Target, a ferredoxin from Oceanospirillales: MSLQLSQTPQPGELQLHPERTLLQTLQQAGHPWREACRNGVCGICACKLLVGTIDYKTHLPRGLNQLELDEGLILPCIAYPTSQHMQLDTPRYPK

Starting binder, a nanobody (VHH): QVKLEESGGGLVQAGGSLRLSCAASERTVSDRAMAWFRQAPGAEREFVAVINPSGRLTYYADSVKGRFTISRDNAKVTVYLQMNNLKREDTAVYFCAVSRYPYFTSLESYYDYWGQGTQVTVSS

Co-folded model of the target and the binder:
């Protein structure tokens, strides 16, 4: 399972793990990514999903309204990868 | 109670095309992702494609990417699967499904409503 960031100036694939959130993978790879609540309530970690599917498991993305969900926004802090290929856009709220 | 009715299956020669349709009985599913799964004889059901409520986001299994196109018409509460360049490996019963809000997922356990399925058979 692999993750690409659409706006990175350096090419690179991050290895995804089905047992880790997308945020955990990003932060472990050293990408600056804003977060606060880590439970899906605040929406600070939001970014656009360009390619892939996710599982929120026991949390709901309460920090995103229906319009934001329809536009493809996800919360990496509670999202686990479920597809072999994923691509995320830049964070909605950059550091 | 939401009912899903698939149509458009049948027998087709390899290299051919079919278009599947799935009509939902209630407009209340318009805010949900919709997906196609398939099950070949003796196999577990597998994910084929998913589309989000607006139609802007789609995802395909690697086995069908570039050949199949998922689309939806929310006015008709209908999801479609355009299947091109069909192969013998595509022979299966195809099921449409409606996700639990707000999931956009390939995991079948998060799909609340399922159709009865439509048979697609690809010959020679």
């Amino acid at each position: 399972m692999s993750l690409q960031l659409s706006q990175t100036p350096q090419p690179g694939e991050l290895q995804l793990h089905p047992e880790r959130t997308l945020l955990q993978t990003l932060q472990q790879a050293g990408h600056p990514w804003r977060e606060a609540c880590r439970n899906g309530v605040c929406g600070i970690c939001a970014c656009k999903l360009l390619v892939g599917t996710i599982d929120y498991k026991t949390h709901l993305p309460r920090g995103l309204n229906q319009l934001e969900l329809d536009e493809g926004l996800i919360l990496p802090c509670i999202a686990y990868p479920t597809s072999q290929h994923m691509q995320l856009d830049t964070p909605r709220y950059p550091k | 109670q939401v009912k899903l009715e698939e149509s458009g299956g049948g027998l087709v020669q390899a290299g051919g095309s079919l278009r599947l349709s799935c009509a939902a009985s209630e407009r209340t599913v318009s805010d949900r992702a919709m997906a196609w799964f398939r099950q070949a004889p003796g196999a577990e059901r597998e994910f084929v494609a998913v589309i989000n409520p607006s139609g802007r986001l789609t995802y395909y299994a690697d086995s069908v990417k570039g050949r199949f196109t998922i689309s939806r018409d929310n006015a008709k509460v209908t999801v479609y699967l355009q299947m091109n360049n069909l192969k013998r490996e595509d022979t299966a019963v195809y099921f449409c499904a409606v996700s639990r809000y707000p999931y956009f997922t390939s995991l079948e356990s998060y799909y609340d409503y399922w159709g009865q399925g439509t048979q697609v058979t690809v010959s020679s």

The site consisted mainly of target loops spanning L49 to P61 and T82 to Q84, together with a helical stretch from Q66 to E71, the adjoining G72 and the strand residue H85. The nanobody faced it with its complementarity-determining regions (CDRs). Numbering is sequential along each chain rather than by an antibody scheme, and residues belong to the binder unless marked as the target's. All structures and binding outcomes were computed, and none was measured.

## Design 1

Y103F and F104M were introduced into CDR3 of the starting sequence. Y103 had packed on target Y56 and hydrogen-bonded to the target K57 backbone, while F104 lay against target L49 and T53. As a result of the pair, predicted affinity rose sharply, and this design became the parent sequence.

F103 contacted target I54, Y56 and P61. M104 gave up the side-chain packing but kept a backbone-to-backbone hydrogen bond with target I54, and D31 gained a backbone bond to target Q66. Removing the tyrosine hydroxyl may have let the ring settle on a nonpolar patch, although neither substitution was tested alone.

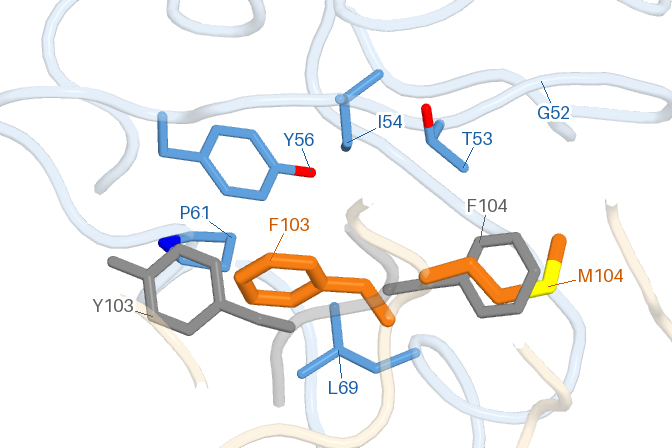
Y103F and F104M near target I54, Y56 and P61, with the old binder laid onto the new pose (old side chains gray, new ones orange, target residues blue). These views use one predicted model apiece and draw its polar contacts as dashes; the description keeps to bonds found in a majority of the models.

## Design 2

P102H and L107K replaced CDR3 residues that had rested on target Q66 and L69 and on target D55 and T82, respectively. With these substitutions, the binder was predicted to grip the target far less well. No reliable pose emerged, so the contacts could not show which was responsible.

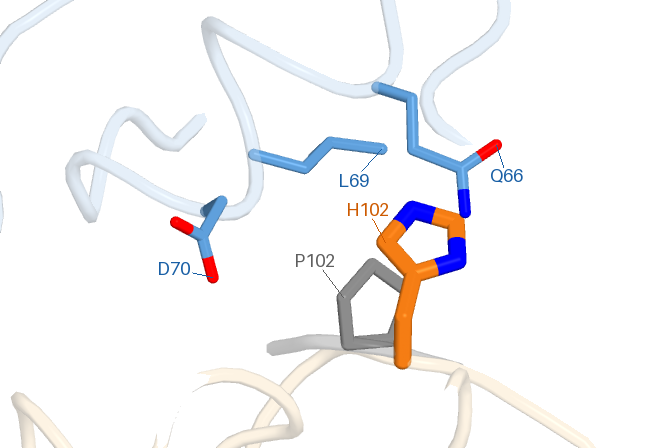
P102H beside target Q66, L69 and D70.

## Design 3

D31I in CDR1 was combined with Y110L in CDR3. D31 had bonded through its backbone to target Q66, and Y110 had packed on target D55 while hydrogen-bonding to it and to the target Y56 backbone. In silico, the pair lowered affinity.

I31 made no stable contact, and L110 kept only the packing. Leucine lacks a hydroxyl to offer these polar partners, a plausible cost, but CDR2 also lost contacts with target D70.

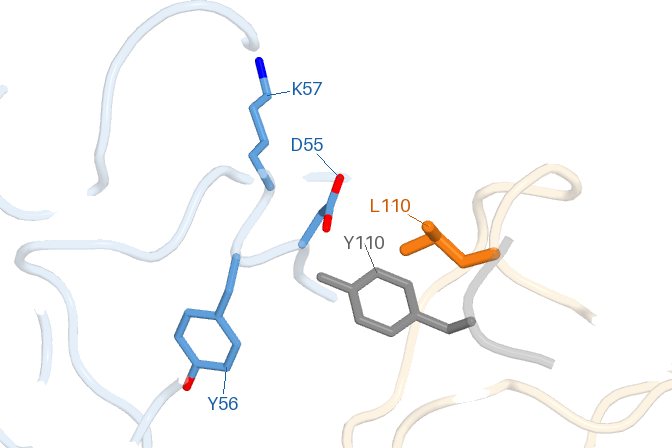
Y110L beside target D55, Y56 and K57.

## Design 4

F103N replaced the ring lying on target I54, Y56 and P61 with a small amide. In this binder, the substitution greatly reduced predicted binding.

N103 still touched target Y56 and bonded to the target I54 backbone, but it no longer reached target P61, and contacts with target Q66 and D70 were lost elsewhere. A new hydrogen bond apparently could not make up for the ring's broad nonpolar surface.

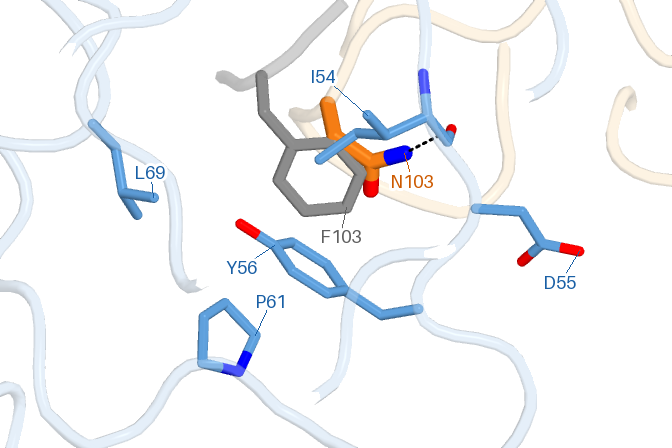
F103N among target I54, Y56, P61 and L69.

## Design 5

P102G removed the proline that sat against target Q66 and L69. The computed verdict was a severely impaired binder.

G102 held no lasting contact, and hydrogen bonds to target D70, T82 and H85 disappeared elsewhere. Proline restricts the backbone whereas glycine frees it, so these scattered losses suggested that P102 shaped CDR3 as well as packing on the helix.

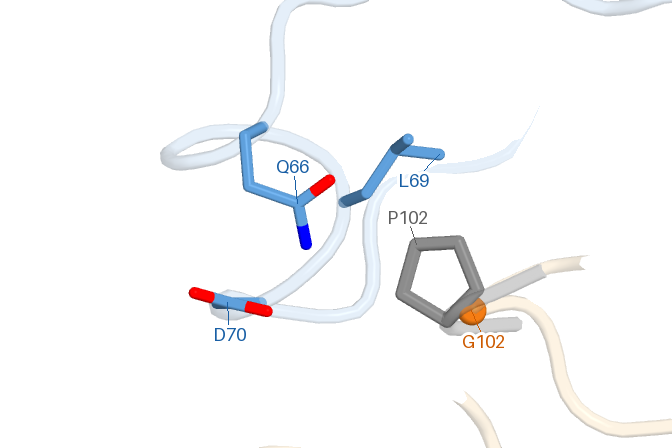
P102G beside target Q66, L69 and D70.

## Design 6

Y59S in CDR2 accompanied P102F and L107T. Y59 had covered target V51, G52, T53 and S83 and bonded to the target H85 backbone. P102 had touched target Q66 and L69, and L107 target D55 and T82. Carrying all three substitutions, the binder was expected to attach far less firmly.

The model could not place it with confidence. Losing the broad tyrosine ring or the proline could each have contributed.

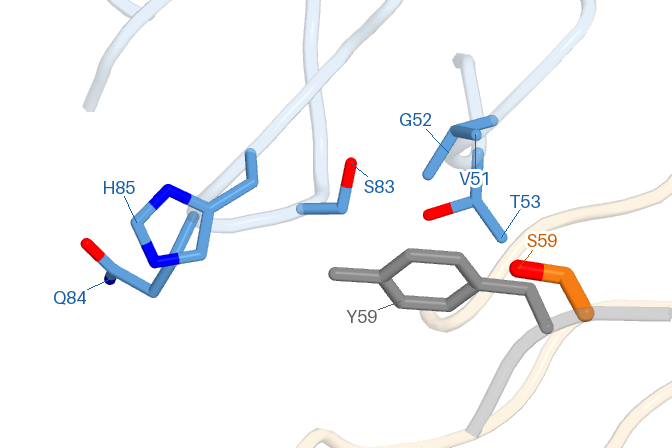
Y59S near target V51, G52, T53, S83 and H85.

## Design 7

S54D altered a CDR2 serine whose backbone had hydrogen-bonded to target D70. As a result, much of the predicted affinity was lost.

D54 only grazed target D70 and E71. N52 lost a bond to target D70, and D31 now lay close to that same acidic residue. Repulsion among neighbouring carboxylates was the likely cause.

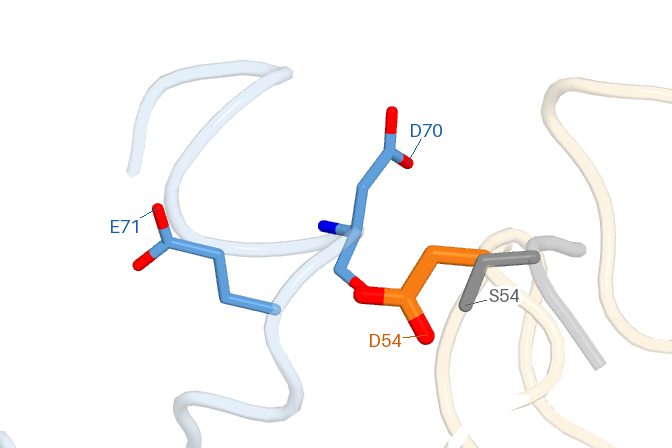
S54D beside target D70 and E71.

## Design 8

L107K, this time alone, replaced the leucine packed on target D55 and T82. With it, the binder gripped the target better in the model, and the design became the parent sequence.

K107 retained the same packing, and S106 gained packing on target T53. Lysine offers a hydrocarbon stem and a positive tip, which may have suited the acidic target D55, although no salt bridge was seen. The result also pointed to P102H as the liability in design 2.

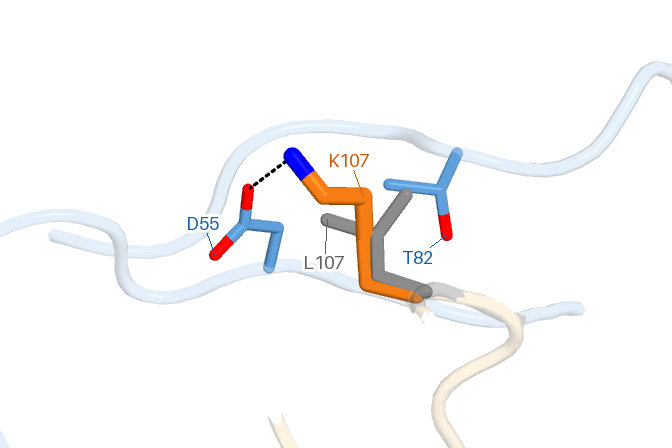
L107K beside target D55 and T82.

## Design 9

P102W put the largest side chain in place of the proline contacting target Q66 and L69. In silico, affinity fell steeply.

The complex had no dependable pose. Since glycine had also fared poorly, bulk alone was an insufficient explanation, and the position probably needed proline's compact, rigid ring.

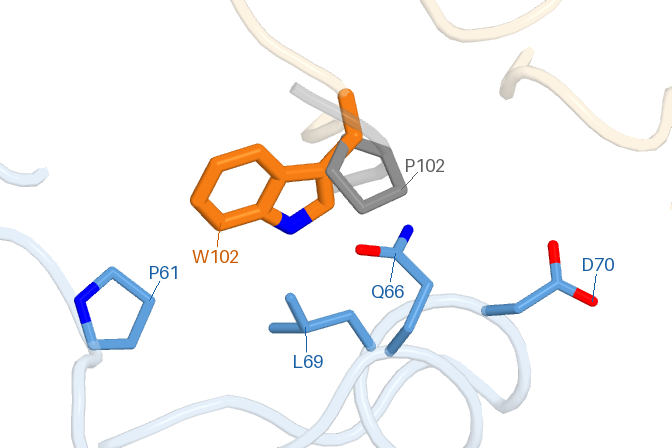
P102W near target P61, Q66, L69 and D70.

## Design 10

N52S, P53A and S54T changed the CDR2 turn facing target D70, where N52 and S54 had formed hydrogen bonds and P53 had packed. In this binder, the set markedly reduced predicted binding.

The binding arrangement was left uncertain. Each substitution was chemically modest, but together they may have disturbed the geometry that aimed hydrogen-bond donors at the carboxylate.

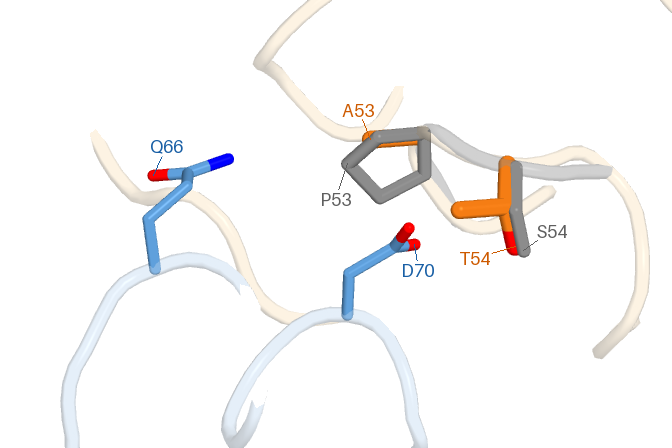
S54T and P53A near target Q66 and D70, with the variant laid onto the parent's pose.

## Design 11

D31H, T105E and K107R were made together. The D31 backbone had bonded to target Q66, T105 to the target I54 backbone, and K107 had packed on target D55 and T82. The prediction was for a much weaker binder.

No trustworthy pose was obtained. T105E removed a hydroxyl and added negative charge near target D55, a possible problem that could not be separated from the other changes.

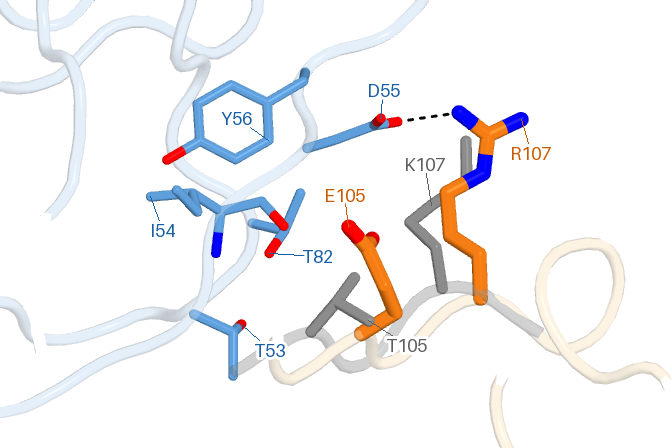
T105E and K107R near target T53, I54, D55 and T82.

## Design 12

S106N, Y111F and D112L all lay in CDR3. S106 had packed on target T53 and hydrogen-bonded to target T53 and T82, whereas Y111 and D112 had no persistent target contact. Carrying these substitutions, the binder was predicted to attach more firmly, and it became the parent sequence.

N106 kept the serine's contacts and added a bond to the target T82 backbone, while framework residue D62 lost its bond to target H85. F111 and L112 stayed off the interface. The longer amide may have bridged the threonines better, but the other substitutions could have acted through loop shape or net charge.

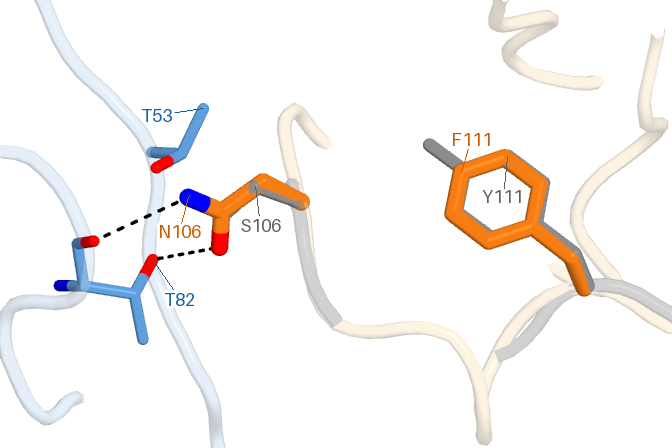
S106N and Y111F, shown with target T53 and T82.

## Design 13

N52G and Y59W modified CDR2. N52 had bonded to the side chain and backbone of target D70, and Y59 had covered target V51 to T53 and S83 while bonding to the target H85 backbone. As a result of the pair, computed affinity dropped sharply.

G52 in the binder made no stable contact, and S54 also let go of target D70. W59 covered the same patch plus target H85, but without the hydrogen bond. The larger ring apparently did not offset the lost polar contacts.

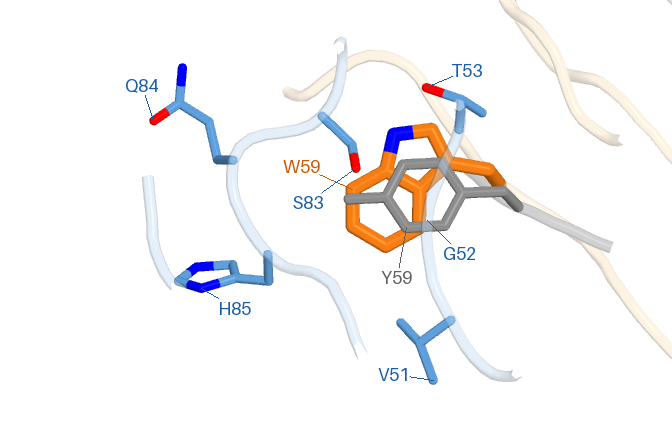
Y59W near target V51, G52, T53, S83 and H85.

## Design 14

N52G was next paired with S54Q, replacing the residues that hydrogen-bonded to target D70. With this pair, the modelled grip on the target was weaker.

The glycine again made no lasting contact, Q54 merely packed on target D70, and D31 and P102 lost target Q66. The decline was milder than in design 13, hinting that Y59W had carried its own cost, although position 54 also differed.

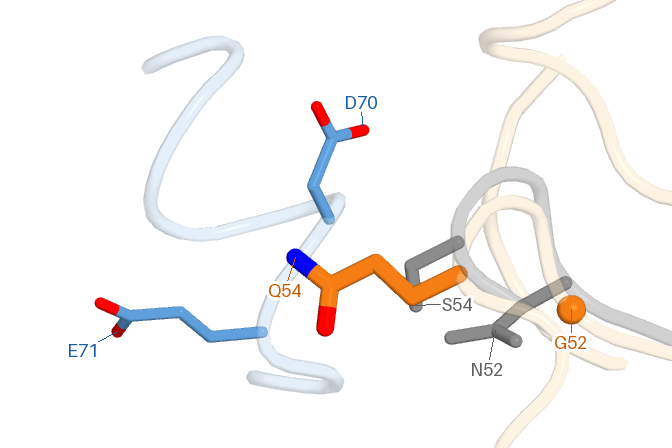
S54Q and N52G beside target D70 and E71.

## Design 15

N106G removed the amide bonded to target T53 and T82. In silico, this lowered affinity.

G106 only brushed target T53. K107 formed a salt bridge with target D55 but left target T82. The ion pair seemingly did not compensate for losing the polar link between the threonines, which serine and asparagine had both supplied.

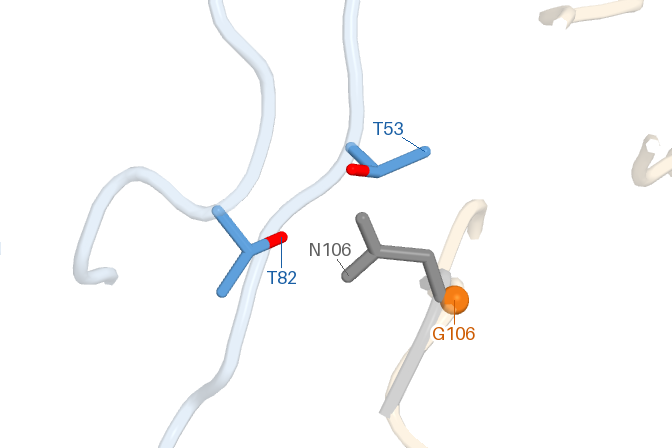
N106G beside target T53 and T82.

## Design 16

F103L, T105I and K107Q were combined in CDR3. In the parent, F103 had packed on target Y56, P61 and L69, T105 had bonded to the target I54 backbone, and K107 had rested on target D55 and T82. In this binder, the substitutions greatly reduced expected binding.

L103 lost target P61, as N103 had. I105 lacked the hydroxyl and made only glancing contact. Q107 stayed on target D55 and bonded to target T82 but carried no charge. Any of these losses could have contributed.

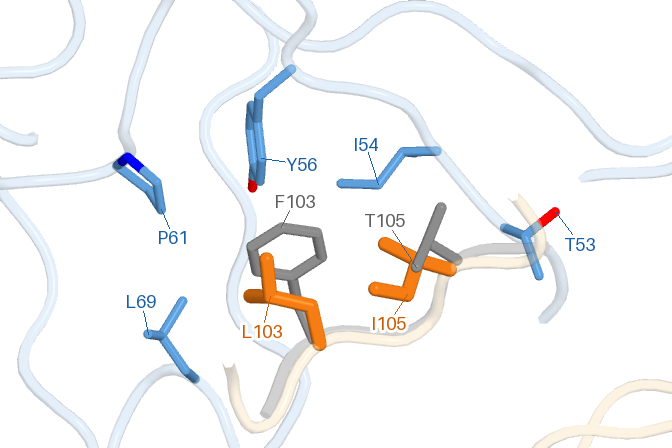
F103L and T105I near target T53, I54, Y56, P61 and L69.

## Design 17

N52L and L57N in CDR2 accompanied K107R. N52 had bonded to target D70, L57 had only skimmed target L49, L50 and D70 to G72, and K107 had packed on target D55 and T82. The computed verdict was an impaired binder.

R107 preserved the packing, and N57 remained peripheral. L52 could not hydrogen-bond through its side chain, and S54 also lost a bond to target D70. This made N52L the likeliest cause, though it was not isolated.

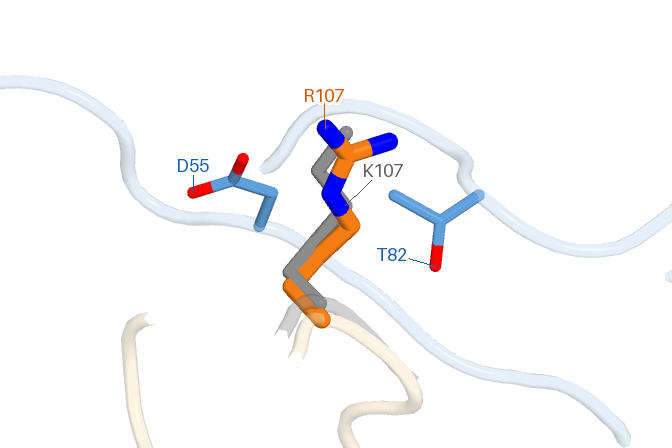
K107R beside target D55 and T82.

## Final design and interface requirements

Design 12 was the best overall, carrying Y103F, F104M, S106N, L107K, Y111F and D112L. It was predicted to bind far better than the starting nanobody, with a confidently modelled interface.

Final sequence: QVKLEESGGGLVQAGGSLRLSCAASERTVSDRAMAWFRQAPGAEREFVAVINPSGRLTYYADSVKGRFTISRDNAKVTVYLQMNNLKREDTAVYFCAVSRYPFMTNKESYFLYWGQGTQVTVSS

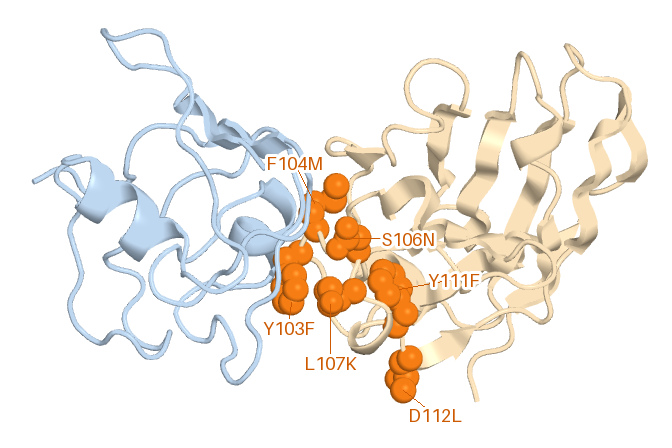
The final complex, with the target pale blue, the binder pale orange and side chains that differ from the start as orange spheres.

The predictions favored a CDR3 with rigid P102 against target Q66 and L69 and aromatic F103 on target Y56, P61 and L69. The M104 backbone and T105 bonded to the target I54 backbone, and a polar side chain at 106, asparagine in the best design, linked target T53 and T82. Beside target D55, lysine was preferred to leucine at 107, and Y110 supplied packing and hydrogen bonds. In CDR2, the favored arrangement kept the small, neutral donors N52 and S54 around P53 at target D70, with Y59 across target V51 to T53 and S83.

The clearest changes to avoid, each unfavorable on its own in the predictions, were glycine or tryptophan at 102, asparagine at 103, aspartate at 54 and glycine at 106. Replacing N52, Y59, T105 or Y110 was also disfavored, but that evidence came only from combined substitutions.